Target, a DUF1579 domain-containing protein: MSDHTDAQLQALDRLVGTWRVTGGSEGTVTYRWLEGGHFLVQDVDLTQEGMRIKGMEVIGRERPFGADAPGADLRSWYYDSQGSTFAYVYELEGDTLTIWSGEKGSPAYYKGTFDAAGTSVTGAWVYPGGGGYDSAMTRVS

Starting design, a 75-residue minibinder: MKIRVKADKKIFKEFLKELYRYIPKKEVKVTFESEDKKDKNIGTYILTSKNKKLRFAGYRVAMKFWEDNVEIKAI

Predicted structure:
């Protein structure tokens, strides 16, 4: 039914497809909607510092059992072949994608900007103390 | 290869436990660099290793400590 629309979630449609990742990590990521349109699924096949990372991330609004409405944040859980279990919060404001580690406002985050054509995102993972690495992706399809 | 980590000393002990899940403890040299001037519970450490996983492991472990404001930089 079209009389209730989650504009923030739907804006993530800009990510759908396959992207070539470059910078501190290199490889491929793919985004697709899970049937029903409530969750975006990212598949990750990257190499970082010579270590292969195969992972999966599910992004959306969480609805705990018994809740009256979905949560306010676009939250994700990430799992990979290195045994990582990470939680994030996504924000897409205009052309700027921010992925906060754990919760909004985290000092550890990704921030990247779509180009005008929507075919590349250029940014970096940022850590306190000046650490981090550049990360960009270019649409393959 | 080296990384610099600044953190609460208790948090740094937990950081090392997580790091050792990626890299054997015997392969990592931990050098205390300095104590923070304003908070003596905060230390700066240099971790040195020939293991190519050091930088990878450092950043991934730091991601888990987002709440603790662990500072990390590859040097």
């Amino acid at each position: 039914m079209s009389d209730h629309t989650d504009a923030q979630l739907q804006a993530l449609d800009r990510l759908v497809g396959t992207w070539r990742v470059t910078g501190g990590s290199e490889g491929t990521v793919t985004y697709r909607w899970l049937e029903g349109g409530h969750f975006l699924v990212q598949d990750v096949d990257l190499t970082q510092e010579g270590m292969r990372i195969k992972g999966m991330e599910v992004i959306g609004r969480e609805r705990p059992f018994g809740a009256d409405a979905p949560g306010a944040d676009l939250r994700s859980w990430y799992y990979d072949s290195q045994g990582s279990t990470f939680a994030y919060v996504y924000e897409l404001e205009g052309d700027t994608l921010t992925i906060w580690s754990g919760e909004k406002g985290s000092p550890a985050y990704y921030k990247g900007t779509f180009d005008a054509a929507g075919t590349s995102v250029t940014g970096a993972w940022v850590y306190p103390g000046g650490g981090g690495y550049d990360s960009a992706m270019t649409r393959v399809s | 290869m080296k990384i610099r980590v600044k953190a609460d000393k208790k948090i740094f002990k937990e950081f090392l436990k997580e790091l050792y899940r990626y890299i054997p403890k015997k392969e990592v040299k931990v050098t205390f660099e300095s104590e923070d001037k304003k908070d003596k519970n905060i230390g700066t450490y240099i971790l040195t290793s020939k293991n190519k996983k050091l930088r990878f492991a450092g950043y991934r472990v730091a991601m888990k400590f987002w709440e603790d404001n662990v500072e990390i930089k590859a040097i």

The site consisted mostly of target strands, with an aromatic patch (F86, Y88, W125, Y127) between a polar group (D80, Q82, S84) and a glycine-rich stretch (G129 to G132). The binder's second helix lay across it, presenting F56, Y59, R60 and M63. Binder W66 rested against target S101, G102 and E103, while I72, in the fourth strand, made backbone hydrogen bonds with target P128 and G131. All structures and effects on binding described here were computed, not measured.

## Design 1

Y22L+W66S+K73H came out far behind the starting design in the prediction. No reliable pose emerged, leaving the new contacts unknown. Serine could hardly cover target S101 to E103 as tryptophan had, but the other mutations may also have contributed. The starting design remained the reference, the best so far and the basis for the next mutations.

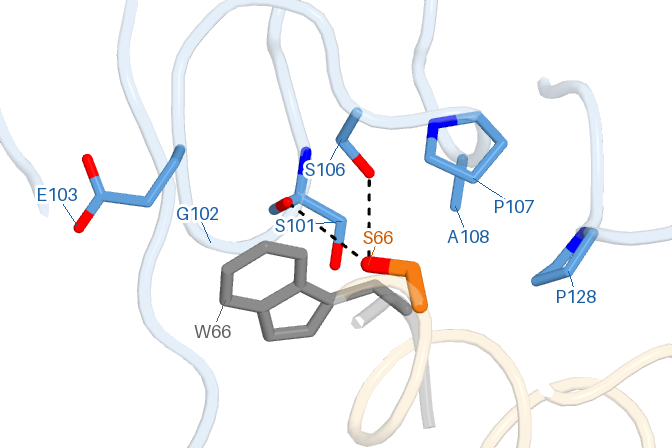
W66S near target S101, G102 and E103, with the old side chain gray, the new one orange and target residues blue. These views use one predicted model apiece and draw its polar contacts as dashes; the text follows the consensus of the predictions, so the two can differ.

## Design 2

Y22F+R55K outperformed the reference in silico and replaced it. In the first helix, binder Y22 had only grazed target Q82 and S84, whereas F22 packed against target M51 and Q82. Removing the hydroxyl plausibly suited the nonpolar methionine. Binder K55 gave up arginine's contact with target E49, and binder F56 shifted toward target G24 and Y133, so either mutation could have helped.

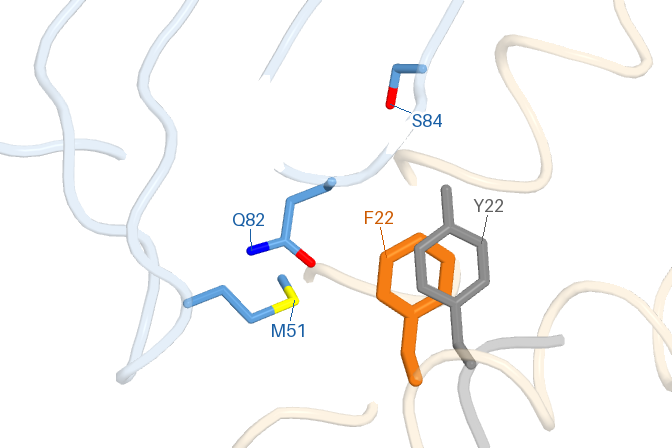
Y22F beside target M51, Q82 and S84.

## Design 3

F22I+F56H+E71R was predicted to be strongly deleterious. Binder I22 scarcely reached target M51 and Q82. Binder H56 and R71 kept their predecessors' partners, and the histidine added a hydrogen bond to the target G24 backbone. That bond apparently could not offset looser packing at position 22 or other costs of the combination.

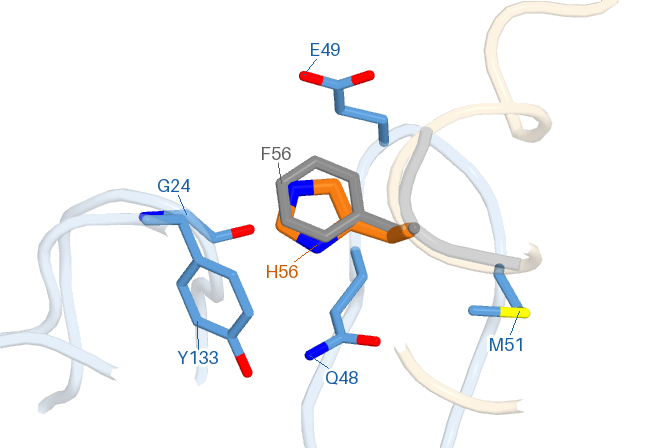
F56H among target G24, Q48, E49 and Y133.

## Design 4

F22M+E71D underperformed by a wide margin in silico. Binder D71 still lay against target P128 and G129, but binder M22 lost target M51, and binder F56 slipped back to its starting contacts. A flexible chain may have supported this region less well than a ring.

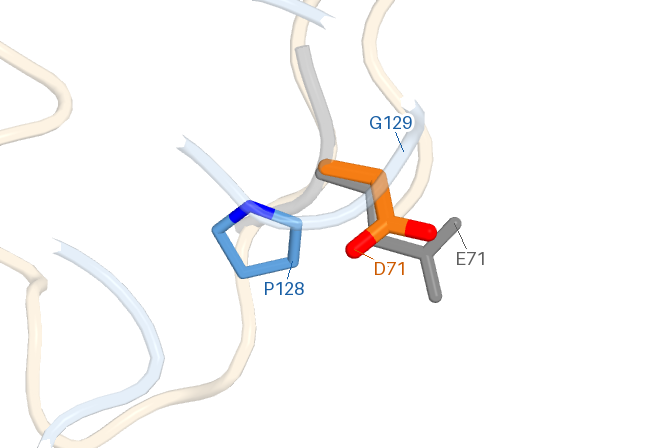
E71D beside target P128 and G129.

## Design 5

R60G+E71Q fell far behind in the prediction, and the binder could not be placed with confidence. Its R60 had formed a salt bridge with target D80 and a hydrogen bond with target S84. Glycine offers neither and tends to destabilize helices, making it the likelier cause.

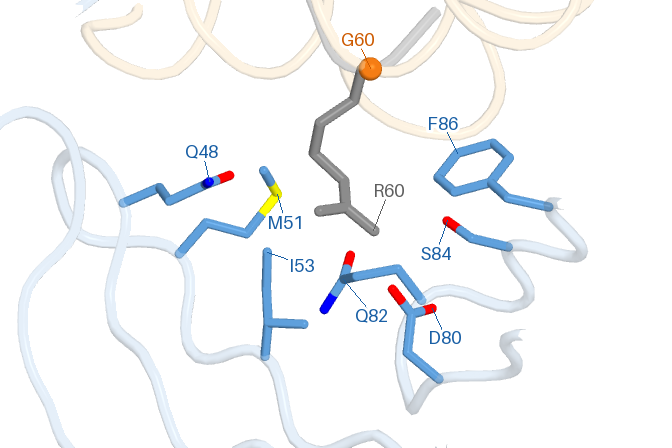
R60G near target M51, D80 and S84.

## Design 6

M63Q+E67N was predicted to be beneficial and became the reference. Binder Q63 retained methionine's packing with target F86, Y88 and Y127, lost target W125, and hydrogen-bonded to both tyrosines. An amide probably suited an aromatic patch edged with hydroxyls. Binder loop position 67 made no lasting target contact before or after, although its effect was not isolated.

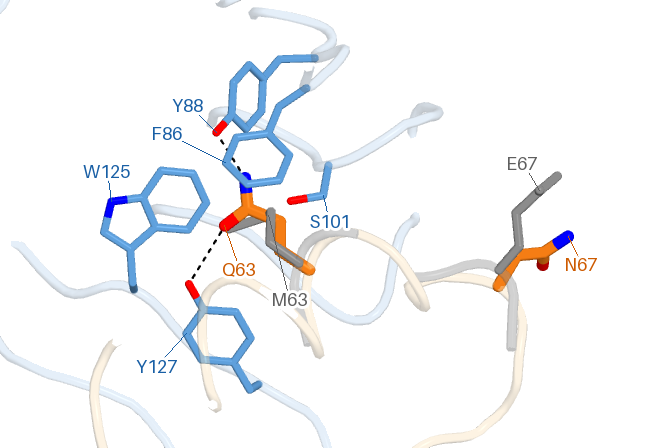
M63Q+E67N, with target F86, Y88, W125 and Y127.

## Design 7

Y20N+N51D+K64Y came out ahead in the prediction, and all three mutations passed into the new reference. In the second helix, binder K64 had merely brushed target F86; the tyrosine packed against it and hydrogen-bonded to the target T85 backbone. Binder A62 also regained a contact with target Y127 lost in the previous design. Binder positions 20 and 51 stayed off the interface, so the added ring was the most plausible contributor.

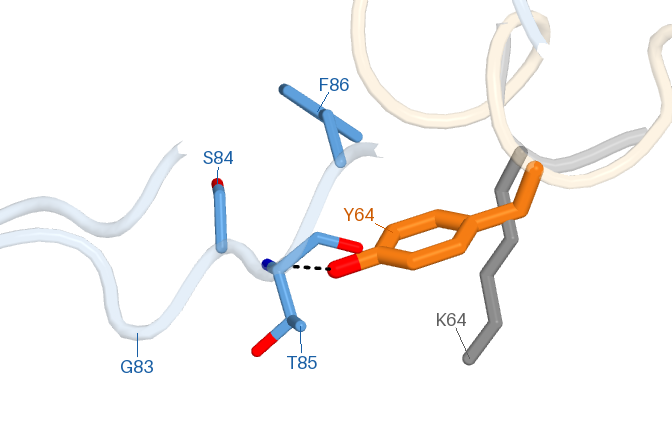
K64Y beside target T85 and F86.

## Design 8

I3V+Y64K+W66Q underperformed heavily in silico. Restoring lysine removed the contacts with target T85 and F86, while binder Q66 reached only target S101. Binder position 3 remained away from the target, which suggested that the lost aromatic surfaces mattered most.

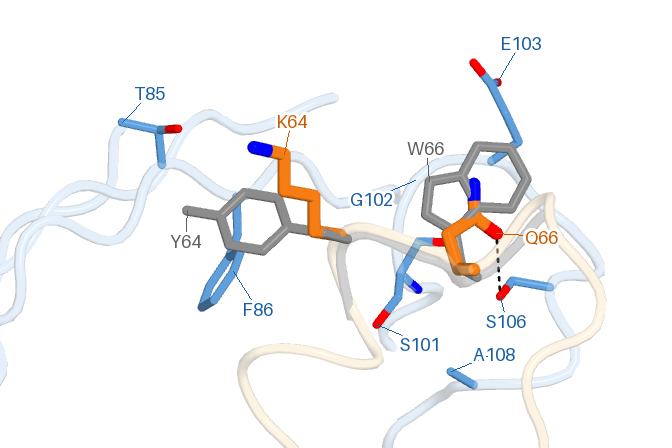
W66Q+Y64K near target T85, F86 and S101 to E103.

## Design 9

For Y59A+E71L, the predicted effect was strongly deleterious. Binder Y59 had lain along target Y127, G131, G132 and Y133, hydrogen-bonding to the G132 backbone; alanine retained only target Y127. Binder L71 preserved glutamate's contacts. Glycines leave backbone exposed for a flat ring to cover, and losing that cover was the probable cost.

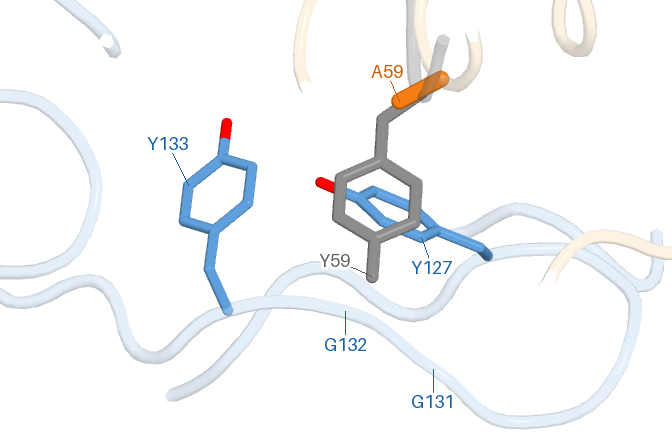
Y59A against target Y127, G131, G132 and Y133.

## Design 10

F22V+Y64I came out behind the reference in the prediction. Binder V22 only skimmed target M51 and Q82. Binder I64 still packed against target F86 but had no hydroxyl for the target T85 backbone. Hydrophobicity alone seemed insufficient at one or both positions.

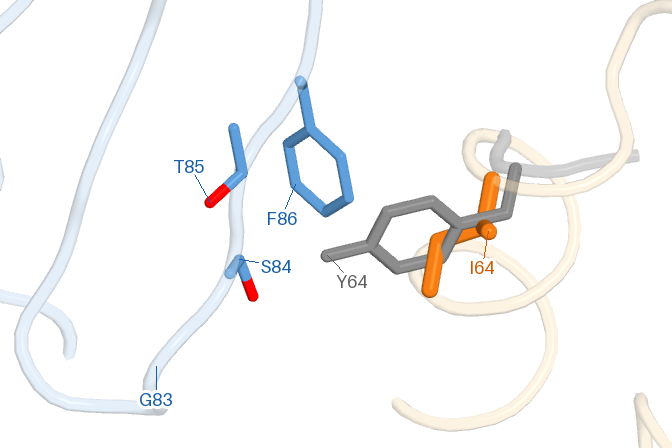
Y64I beside target T85 and F86.

## Design 11

K29E+R60Y was predicted to be neutral and was not kept. Binder Y60 replaced the salt bridge to target D80 with a hydrogen bond, still bonded to target S84, and extended its packing to target I53 and Q82. This may have balanced the lost charge and some lost contacts at binder Q63 and Y64. Binder position 29 lay outside the interface.

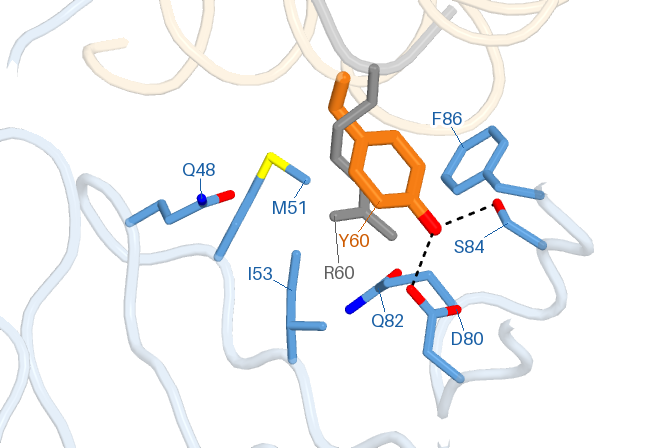
R60Y among target M51, I53, D80, S84 and F86.

## Design 12

Y59I+Q63S finished far behind in the prediction. Binder I59 lost target G131 and G132, including the backbone hydrogen bond. Binder S63 still bonded to target Y127 but no longer reached target Y88. Both replacements were probably too short.

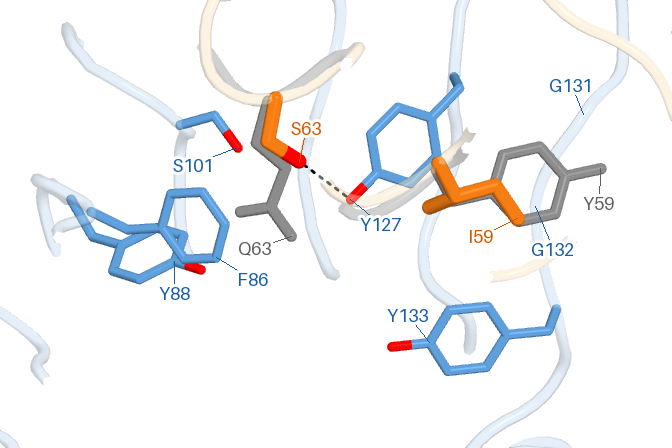
Y59I+Q63S near target Y88, Y127, G132 and Y133.

## Design 13

R60E+E71V greatly underperformed the reference in silico. Binder E60 put a negative charge beside target D80, presumably turning attraction into repulsion. The binder's fourth strand also loosened: V71 lost target G129, and I72 lost its backbone bond to target G131.

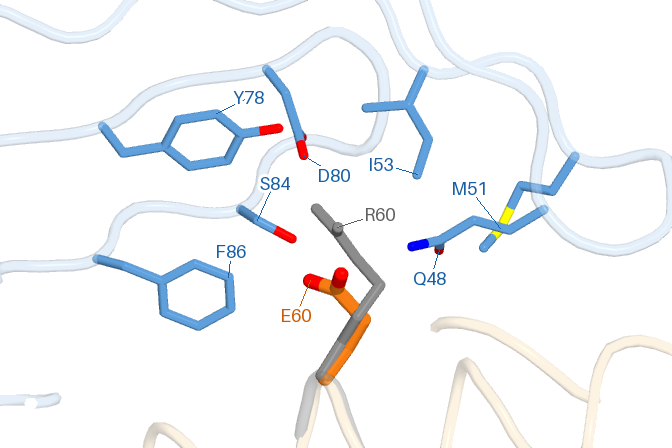
R60E near target D80, S84 and F86.

## Design 14

F22H+F56Y+E71M came out about level in the prediction, leaving the reference unchanged. Binder H22 exchanged packing for a hydrogen bond to target Q82, which may have compensated. Binder Y56 and M71 kept the existing contacts, consistent with tolerance for an added hydroxyl at 56 and an uncharged residue at 71.

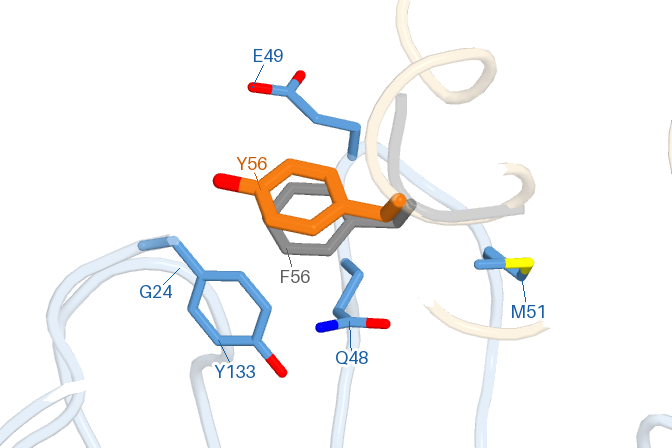
F56Y among target G24, Q48, E49 and Y133.

## Design 15

F56S+R60H+E71N was predicted to be deleterious. Binder S56 touched only target Q48, and binder H60 kept the bond to target S84 but lost target D80. New hydrogen bonds to the target Q48 and G129 backbones, and a salt bridge from binder K55 to target E49, apparently did not make up the difference.

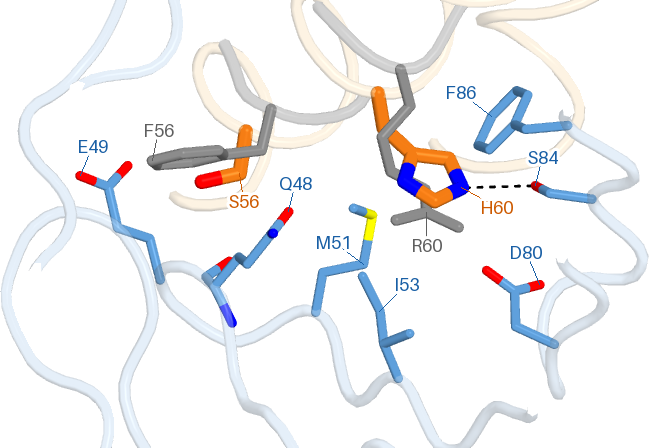
R60H+F56S near target Q48, M51, D80 and S84.

## Design 16

The prediction put F56M+Y59R+K73E far behind. Binder M56 lost target G24, E49 and Y133, binder R59 retained only target Y127, and binder E73 lost lysine's packing against target G130 and G131. Flexible chains seemed poor substitutes for the rings, though the three effects could not be separated.

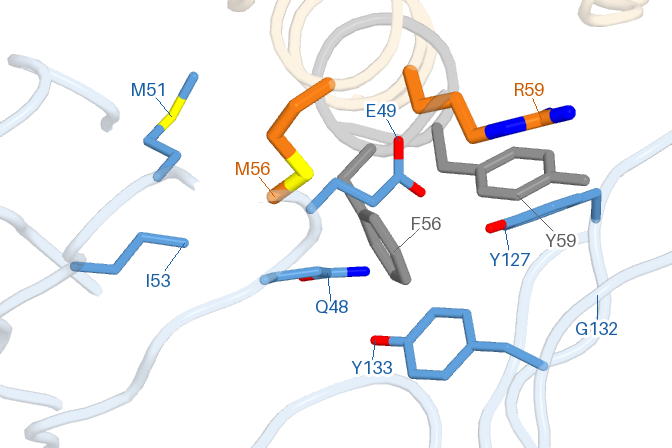
F56M+Y59R near target Q48, M51, Y127 and Y133.

## Design 17

F22T+Y59V+I72M underperformed sharply in silico. Binder T22 left the interface, and binder V59 held only target Y127. Binder M72 kept the backbone bond to target P128 but lost target G131 and Y127. The deficit probably reflected thinner contact across the site.

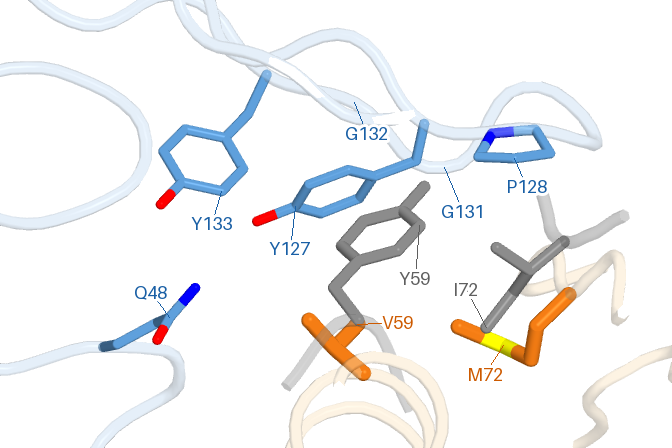
I72M+Y59V near target Y127, P128, G131 and G132.

## The final design and the target's preferences

Design 7 was the best overall, carrying Y20N+Y22F+N51D+R55K+M63Q+K64Y+E67N. It came out far ahead of the start in the prediction, with a confidently modelled interface.

Final sequence: MKIRVKADKKIFKEFLKELNRFIPKKEVKVTFESEDKKDKNIGTYILTSKDKKLKFAGYRVAQYFWNDNVEIKAI

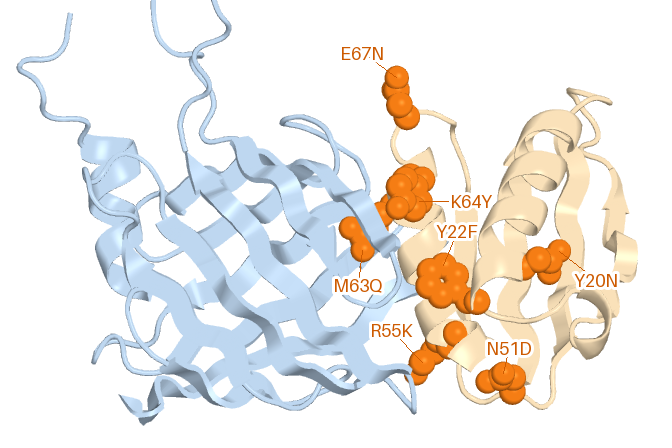
The final complex, with the target pale blue, the binder pale orange and side chains that differ from the start as orange spheres.

The predictions favored an interface carried by the binder's second helix. That meant phenylalanine or tyrosine at 56, tyrosine at 59 over the target's glycines, glutamine at 63 reaching target Y88 and Y127, and tyrosine at 64 beside target T85 and F86. Position 60 did best with arginine or tyrosine, each able to bond to both target D80 and S84.

Around that helix, they favored a residue at 22 that engaged target Q82, as phenylalanine and histidine did, along with binder W66 and a fourth strand held by I72 and K73. Position 71 kept its contacts through many substitutions, although most came in designs that fell behind. Because mutations were always combined, each preference remained an inference. The predictions argued against glycine or a negative charge facing target D80, and against replacing the interface rings with small or flexible side chains.